A cysteine, set in a short loop between nearby prolines, is the most distinctive residue of this site on a bacterial glutaredoxin domain-containing protein. The binder is a nanobody. All structures and binding effects described here are computed from modelled interfaces, not measured.

Target sequence: MASRARGTGAAGVRSVVVYSGPGCPACGQLKTYLRRHGVAFREVDISRDPHAAEKIARRSGQMAVPQTDINGRLVVGFDRATLDRLLGIQSKGVDS

Starting nanobody: QVQLVESGGGVVQPGRSLRLSCAASGFTFSSTSMGWYRQAPGKQRELVASISSDGGTTNYADSVKGRFTISRDNSKNTMYLQMNSLKPEDTAVYYCARFRIDDRGMMFFGDYWGQGTQVTVSS

Predicted structure:
């Protein structure tokens, strides 16, 4: 209830796919951040899917994870500002 | 071409040891962090251990801490996994892989996985 999309204005968001790998610290930070803000996502583990790894590398020019596909727009890394904008995430509780 | 060739697997009884090797070619091994993954039938592939390019930093899955030791010899372009006190739950195909983790915590990956080497721990 409260954990889903608190303050989220994601009316146009239909697909969130997180590309990750085991032992990837930024991947863990990203997934924790999305879960905390109630953002549902599907996870693709590039260690199990080399074709997915190649496809995201060609799309972004980066052979790295995490990358987040939001309605066909690929965000490289844990780029909080871009993720917040595309997902409609408001600042957590107390703004600084 | 990048090549990663695993070897050293086998069938052993619980409590015994095996040493896996990963021979690498086609890239600058000494500047590349490496890892060992394993996959049991019907399970997801999981990271077992990782080692930095100079060997100075290692990480282990909780399930193998204290029993497995990852190491590398950059003069031989080879990574190793010493597996002691083997248990039936260690049964899996073991794969070596290359990757680099930067100071943002991002994992940079290569385009290659080895064929794997089977480890079977049973009586």

Numbering is sequential along each chain, not by an antibody scheme. Each variant is made from and compared with the template, the best design so far. At the start, the binder's CDR3 loop makes most of the contacts, including backbone hydrogen bonds with target Ala26, Met63 and Val65.

## Variant 1

Problem: What does Met107Leu in CDR3 do?

Solution: It is predicted to be beneficial and enters the template. Like methionine, leucine lies against target Gly21, Cys24 and Val65, with a backbone hydrogen bond to Val65. Its less flexible side chain may fill this nonpolar spot at lower cost. Elsewhere, binder Gln44 and Trp113 gain target Glu54 and Met63, respectively, while binder Leu47 leaves target Pro22 and binder Lys65 nears the like-charged target Arg48.

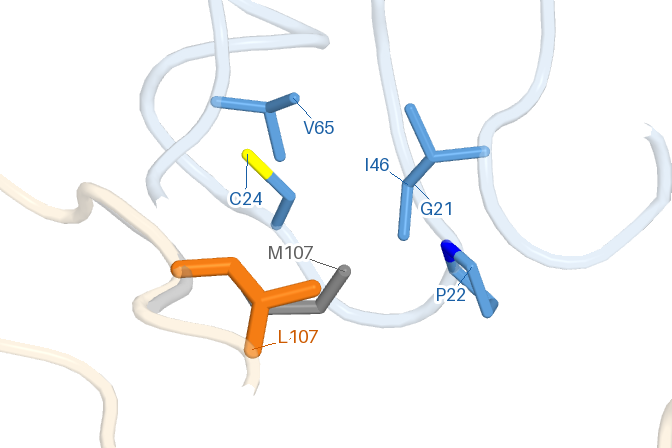
Met107Leu, with the old side chain gray, the new one orange, and target residues including Gly21, Cys24 and Val65 blue. In every panel, a dashed line is a polar contact in that particular model; only those that persist from model to model count as bonds in the text.

## Variant 2

Problem: Phe99Trp enlarges a CDR3 ring. What follows?

Solution: The variant is predicted to bind more tightly and becomes the template. Phenylalanine has no consistent partner, whereas tryptophan reaches target Pro22 and Ser47. The larger ring probably bridges a gap to these loops.

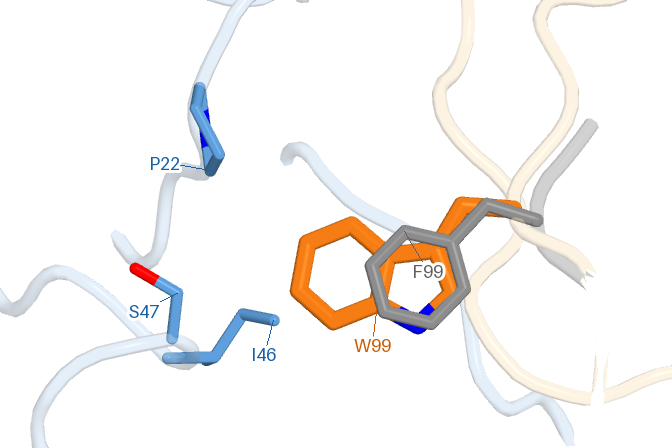
Phe99Trp beside target Pro22, Ile46 and Ser47.

## Variant 3

Problem: How does Ile101Thr/Leu107Ala, which shrinks two CDR3 side chains, fare?

Solution: By the model, it is less likely to bind. Binder Thr101 keeps target Pro25 and adds a hydrogen bond to the Gly23 backbone. Binder Ala107 retains target Cys24 and its backbone bond but loses packing against Gly21, Pro22 and Val65. Lost packing may outweigh the new bond, though the mutations are not separated.

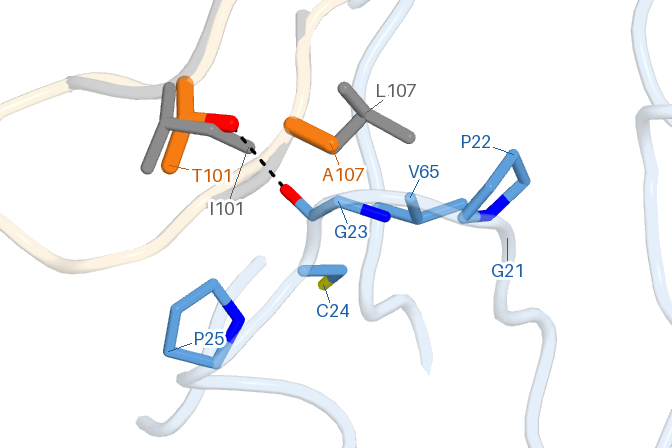
Ile101Thr/Leu107Ala with target Gly23, Cys24, Pro25 and Val65.

## Variant 4

Problem: What is the effect of Ser50Leu in CDR2?

Solution: The mutation is predicted to be deleterious. Serine only grazes target Ser47, while leucine rests against target Pro22. The added contact does not explain the result, although leucine might crowd binder Trp99, which uses the same proline.

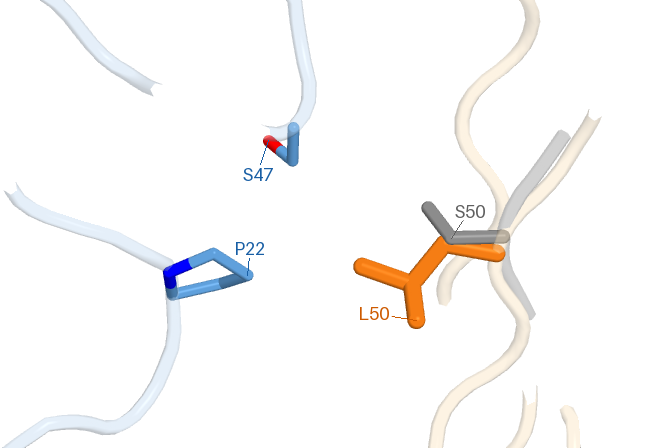
Ser50Leu near target Pro22 and Ser47.

## Variant 5

Problem: Asn59Gln/Ile101Tyr alters CDR2 and CDR3. How does binding respond?

Solution: The variant is predicted to bind more weakly. Binder Gln59 settles against target Ser47, where asparagine only skims Ser47 and Arg48. Binder Tyr101 keeps target Pro25, adds Gly23 and Cys24, and hydrogen-bonds to the backbone of Pro22 and Gly23. These richer contacts leave the decline unexplained.

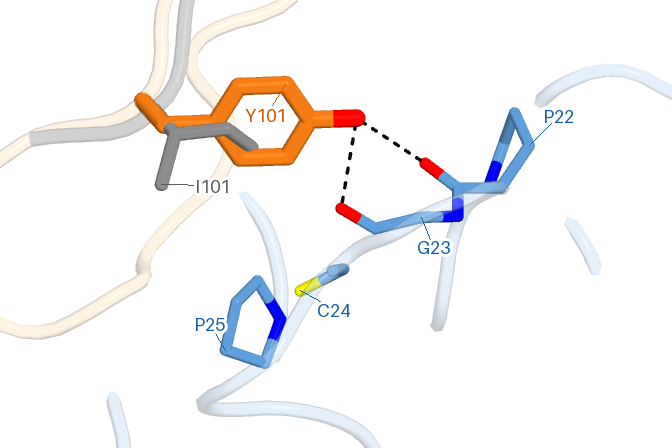
Ile101Tyr against target Pro22, Gly23, Cys24 and Pro25.

## Variant 6

Problem: What happens when Gly105Met adds a side chain to CDR3?

Solution: The model finds binding far less likely. The glycine forms a backbone hydrogen bond with target Ala26, but with methionine the nanobody cannot be placed reliably. This close approach to a helix may depend on glycine's small size or backbone freedom.

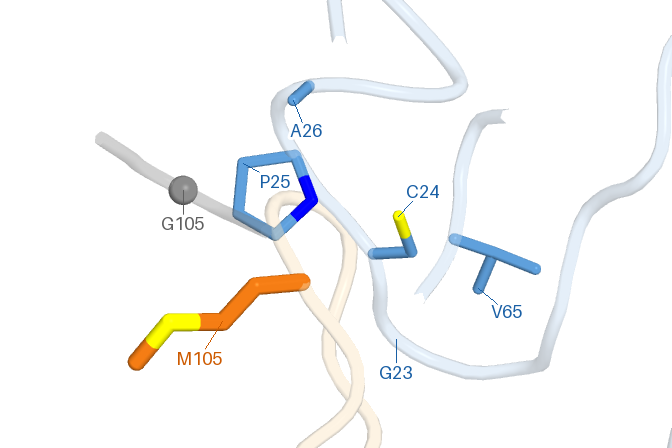
Gly105Met laid onto the template's pose, near target Cys24, Pro25 and Ala26.

## Variant 7

Problem: Gly110Lys puts a positive charge in CDR3. With what result?

Solution: It is predicted to be strongly deleterious. Glycine lightly brushes target Met63, and lysine finds no lasting partner, although binder Met106 gains target Val65. A long, charged side chain may suit this nonpolar neighbourhood poorly, or losing glycine may reshape the loop.

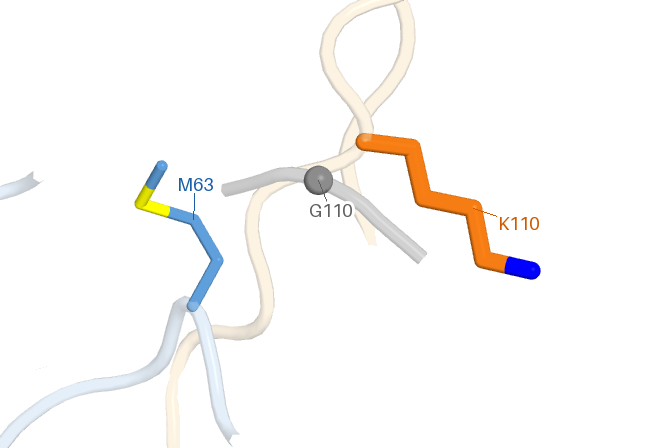
Gly110Lys beside target Met63.

## Variant 8

Problem: How does the CDR3 pair Gly105Phe/Leu107Ile compare with the template?

Solution: Much weaker binding is predicted. No dependable arrangement emerges to replace the glycine's bond with target Ala26 and the leucine's packing around target Cys24 and Val65. Variant 6 suggests that losing glycine could suffice, but isoleucine's different branching may contribute.

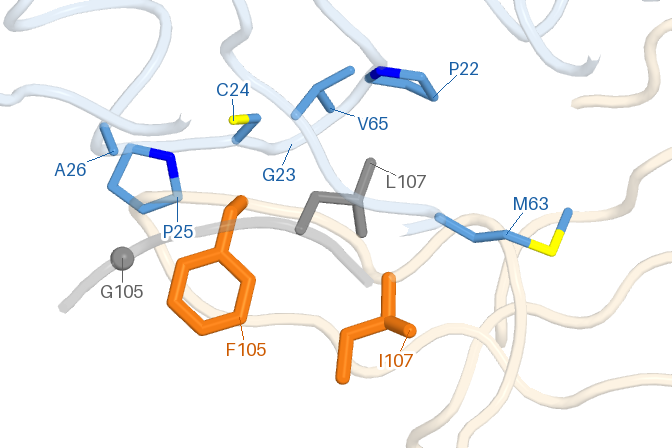
Gly105Phe/Leu107Ile laid onto the template's pose, with target Cys24, Ala26 and Val65.

## Variant 9

Problem: What comes of Ile101Leu/Phe108Tyr, both in CDR3?

Solution: Together they are predicted to be deleterious. Binder residue 101 still meets target Pro25, and binder residue 108 still covers target Ala64. The unchanged partners offer no explanation, and neither mutation can be singled out.

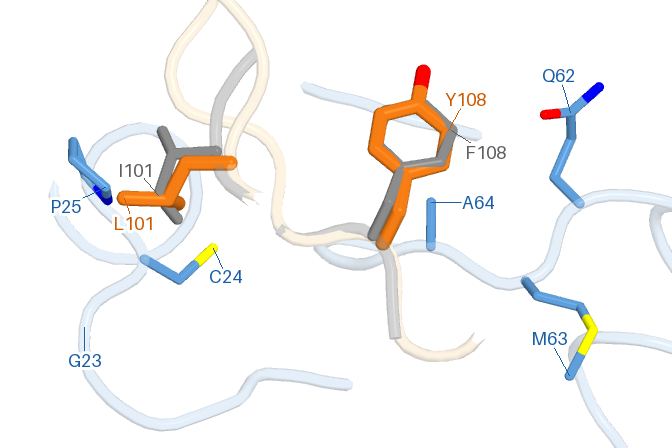
Ile101Leu/Phe108Tyr with target Pro25, Met63 and Ala64.

## Variant 10

Problem: Phe109Arg exchanges a CDR3 ring for a charged group. What is expected?

Solution: This variant is far less likely to bind, by the model. Phenylalanine sits among target Ile46, Ala53, Met63 and Ala64, and its backbone bonds to Met63. With arginine, the complex has no trustworthy structure, plausibly because burying a charge in this hydrophobic pocket is costly.

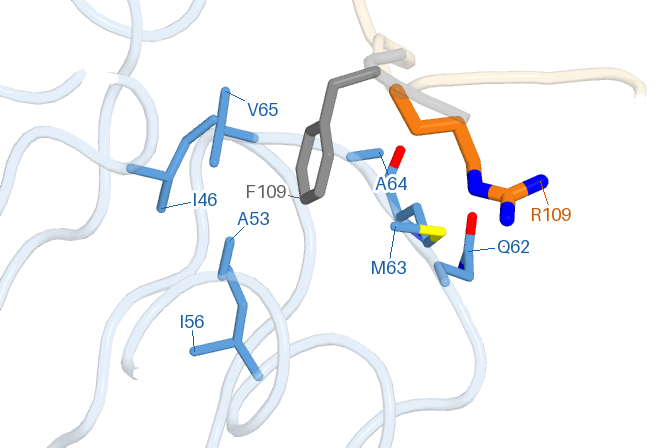
Phe109Arg laid onto the template's pose, among target Ile46, Ala53, Met63 and Ala64.

## Variant 11

Problem: With binder Trp99 now present, what does Leu107Met in CDR3 do?

Solution: The reversal is predicted to weaken binding. Methionine keeps target Gly21, Cys24 and Val65 and the backbone bond, but lacks the contact with target Pro22 that leucine makes in this template. The preference agrees with variant 1.

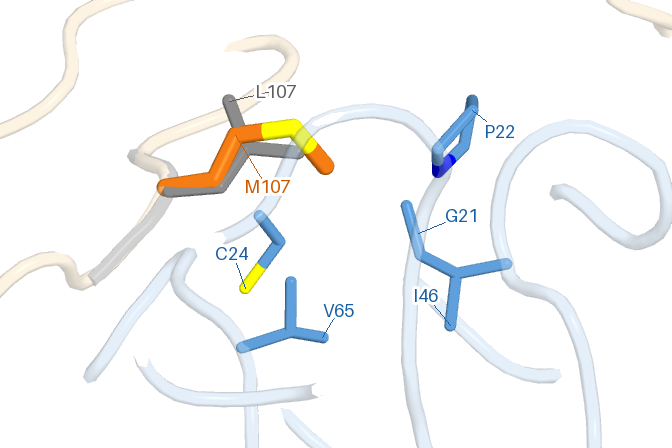
Leu107Met beside target Gly21, Pro22, Cys24 and Val65.

## Variant 12

Problem: Gly105Tyr/Met106Thr changes adjacent CDR3 residues. How does it fare?

Solution: The pair is predicted to be highly deleterious. In the template, binder Gly105 bonds to target Ala26 and binder Met106 leans on target Gly77, whereas the variant's placement is uncertain. Glycine loss is again a likely cause, leaving threonine's own effect unknown.

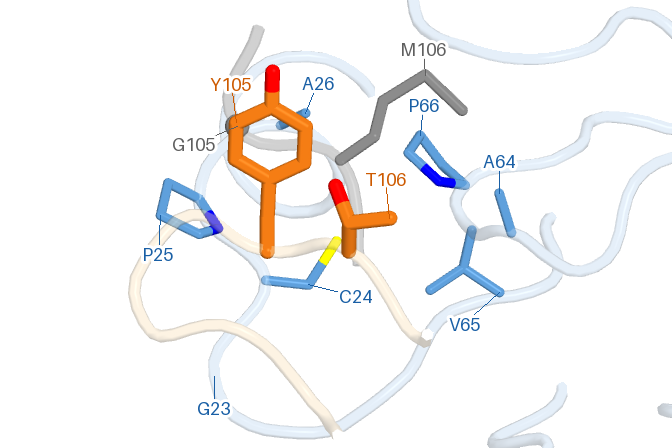
Gly105Tyr/Met106Thr near target Pro25, Ala26, Val65 and Pro66.

## Variant 13

Problem: What does the neutral amide of Phe109Gln do in CDR3?

Solution: It is predicted to make binding much weaker. The ring that fills the target pocket around Ile46 and Met63 is gone, and no convincing complex results. Alongside arginine, this suggests that the pocket disfavors polar groups, charged or not.

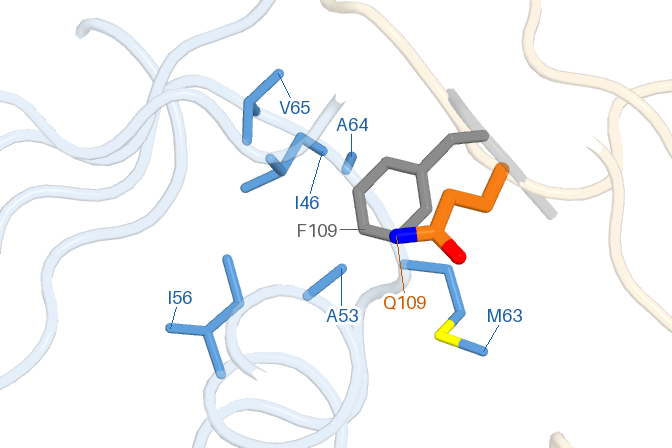
Phe109Gln among target Ile46, Ala53, Met63 and Ala64.

## Variant 14

Problem: How does Gly110Leu in CDR3 turn out?

Solution: According to the model, binding becomes less likely. Leucine packs against target Met63, which glycine hardly reaches, so contacts alone do not account for the loss. The penalty is milder than with lysine, consistent with a loop that prefers glycine but tolerates a nonpolar group better than a charge.

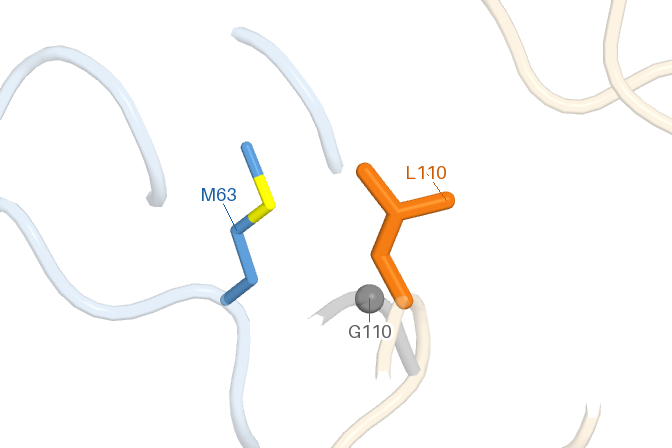
Gly110Leu next to target Met63.

## Variant 15

Problem: What follows from Gly105Leu in CDR3?

Solution: The variant is predicted to bind far more weakly. It has no well-defined position on the target, so the backbone bond to target Ala26 cannot be confirmed. Branched leucine fares like flexible methionine, which points to a need for glycine itself.

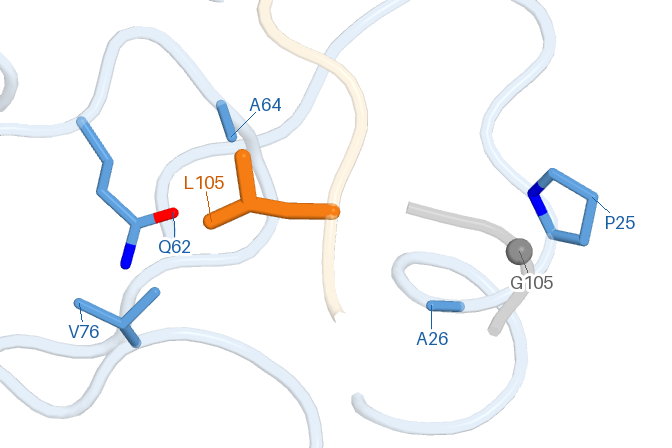
Gly105Leu laid onto the template's pose, with target Pro25, Ala26 and Val76.

## Variant 16

Problem: What is the outcome of Phe109Leu/Gly110Pro in CDR3?

Solution: The combination is predicted to be deleterious. Binder Leu109 holds target Ile46 and Met63 and the backbone bond, but gives up Ala53 and Ala64. Proline, like glycine, only grazes target Met63, and binder Met106 gains target Ala64 and Pro66. Either reduced pocket filling or a stiffer backbone could be responsible.

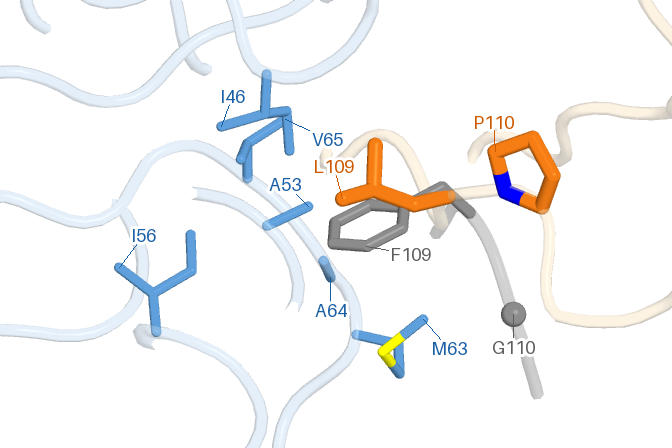
Phe109Leu/Gly110Pro with target Ile46, Ala53, Met63 and Ala64.

## Variant 17

Problem: Leu107Asn makes a CDR3 residue polar at similar size. What happens?

Solution: By the model, binding is much less likely. Leucine contacts target Gly21, Pro22, Cys24 and Val65, while asparagine yields no reliable complex. An amide buried here would probably shed water without finding enough hydrogen bonds in return.

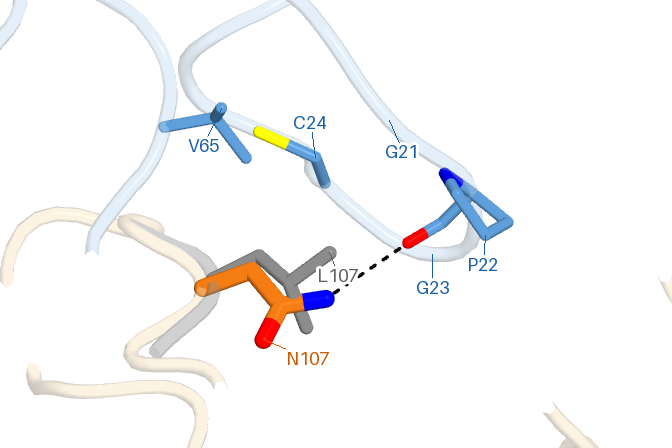
Leu107Asn near target Gly21, Pro22, Cys24 and Val65.

## Variant 18

Problem: How does Arg104Ser/Phe109Leu in CDR3 fare?

Solution: It is predicted to bind far more tightly and becomes the template. Serine, like arginine, only brushes target Ala26. Binder Leu109 loses target Ala53 but keeps Ile46, Met63, Ala64 and the backbone bond, while binder Leu107 loses target Gly21.

In the binder's framework, Arg45 gains a salt bridge with target Glu54, Glu46 meets target His51, and Leu47 meets target Ile46. The smaller side chains may let the nanobody settle with its framework closer. Neither mutation is tested alone, so the credit belongs to the pair.

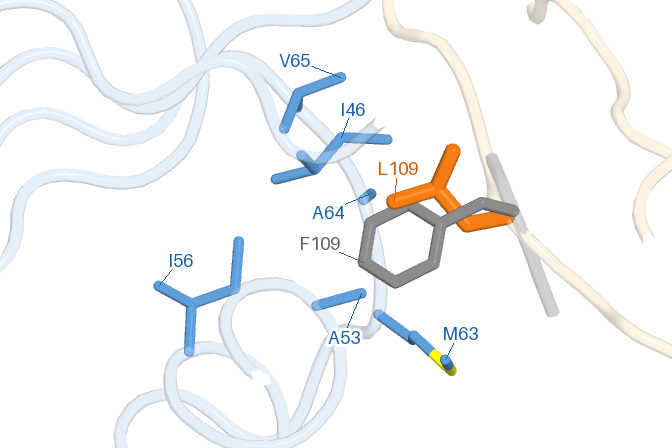
Phe109Leu among target Ile46, Ala53, Met63 and Ala64.

## Variant 19

Problem: What does Asn59Met/Gly105Arg, in CDR2 and CDR3, do?

Solution: It is predicted to be strongly deleterious. Methionine loses the asparagine's contact with target Ser47. Arginine keeps the backbone bond to target Ala26 and packs against Pro25 and Ala26, while binder Met106 gains target Val65. However, binder Gln44 loses target Arg58, and binder Leu47 loses target Ile46 and Ser47. Making room for arginine may tilt the framework away, though either mutation could contribute.

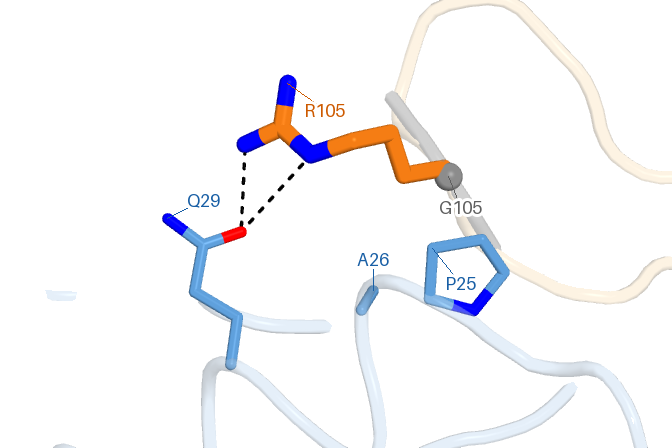
Gly105Arg beside target Pro25, Ala26 and Gln29.

## The resulting design

The best design is variant 18, which carries Phe99Trp/Arg104Ser/Met107Leu/Phe109Leu. It is predicted to bind far more tightly than the starting nanobody, and its interface is modelled with confidence.

Final sequence: QVQLVESGGGVVQPGRSLRLSCAASGFTFSSTSMGWYRQAPGKQRELVASISSDGGTTNYADSVKGRFTISRDNSKNTMYLQMNSLKPEDTAVYYCARWRIDDSGMLFLGDYWGQGTQVTVSS

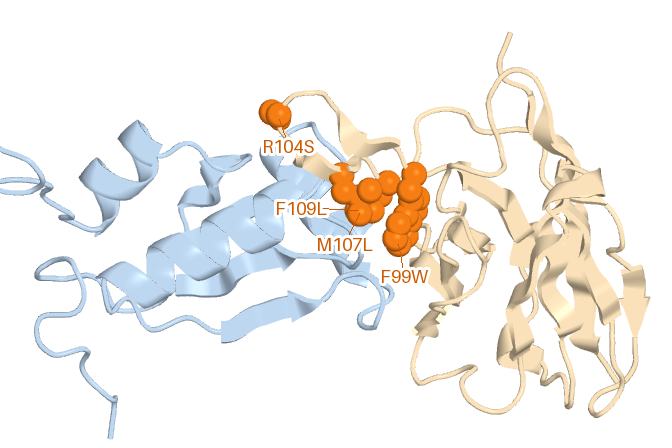
The whole final complex, with the target pale blue, the binder pale orange and the side chains that differ from the start as orange spheres.

## What the target wants

The predictions favor a CDR3 whose backbone bonds to target Ala26, Val65 and Met63 through binder positions 105, 107 and 109, respectively. They favor glycine at 105, leucine at 107 against target Cys24 and Val65, and a hydrophobic residue at 109, where the best design pairs leucine with Ser104. Tryptophan at binder position 99 extends the interface to target Pro22 and Ile46.

Binder Ile101, Met106 and Phe108 supply nonpolar packing around this core, though they are changed only in paired mutations. The modelled framework also takes part: binder Tyr37 and Trp113 contact target Met63, and binder Arg45 and Asp62 form salt bridges with target Glu54 and Arg48, respectively.

On the binder, the predictions disfavor replacing Gly105 or Gly110, putting polar or charged groups at 107 or 109, and enlarging Ser50 to leucine. They do not reward added contacts for their own sake, and appear to favor those that leave the loop's fit and the framework's approach intact.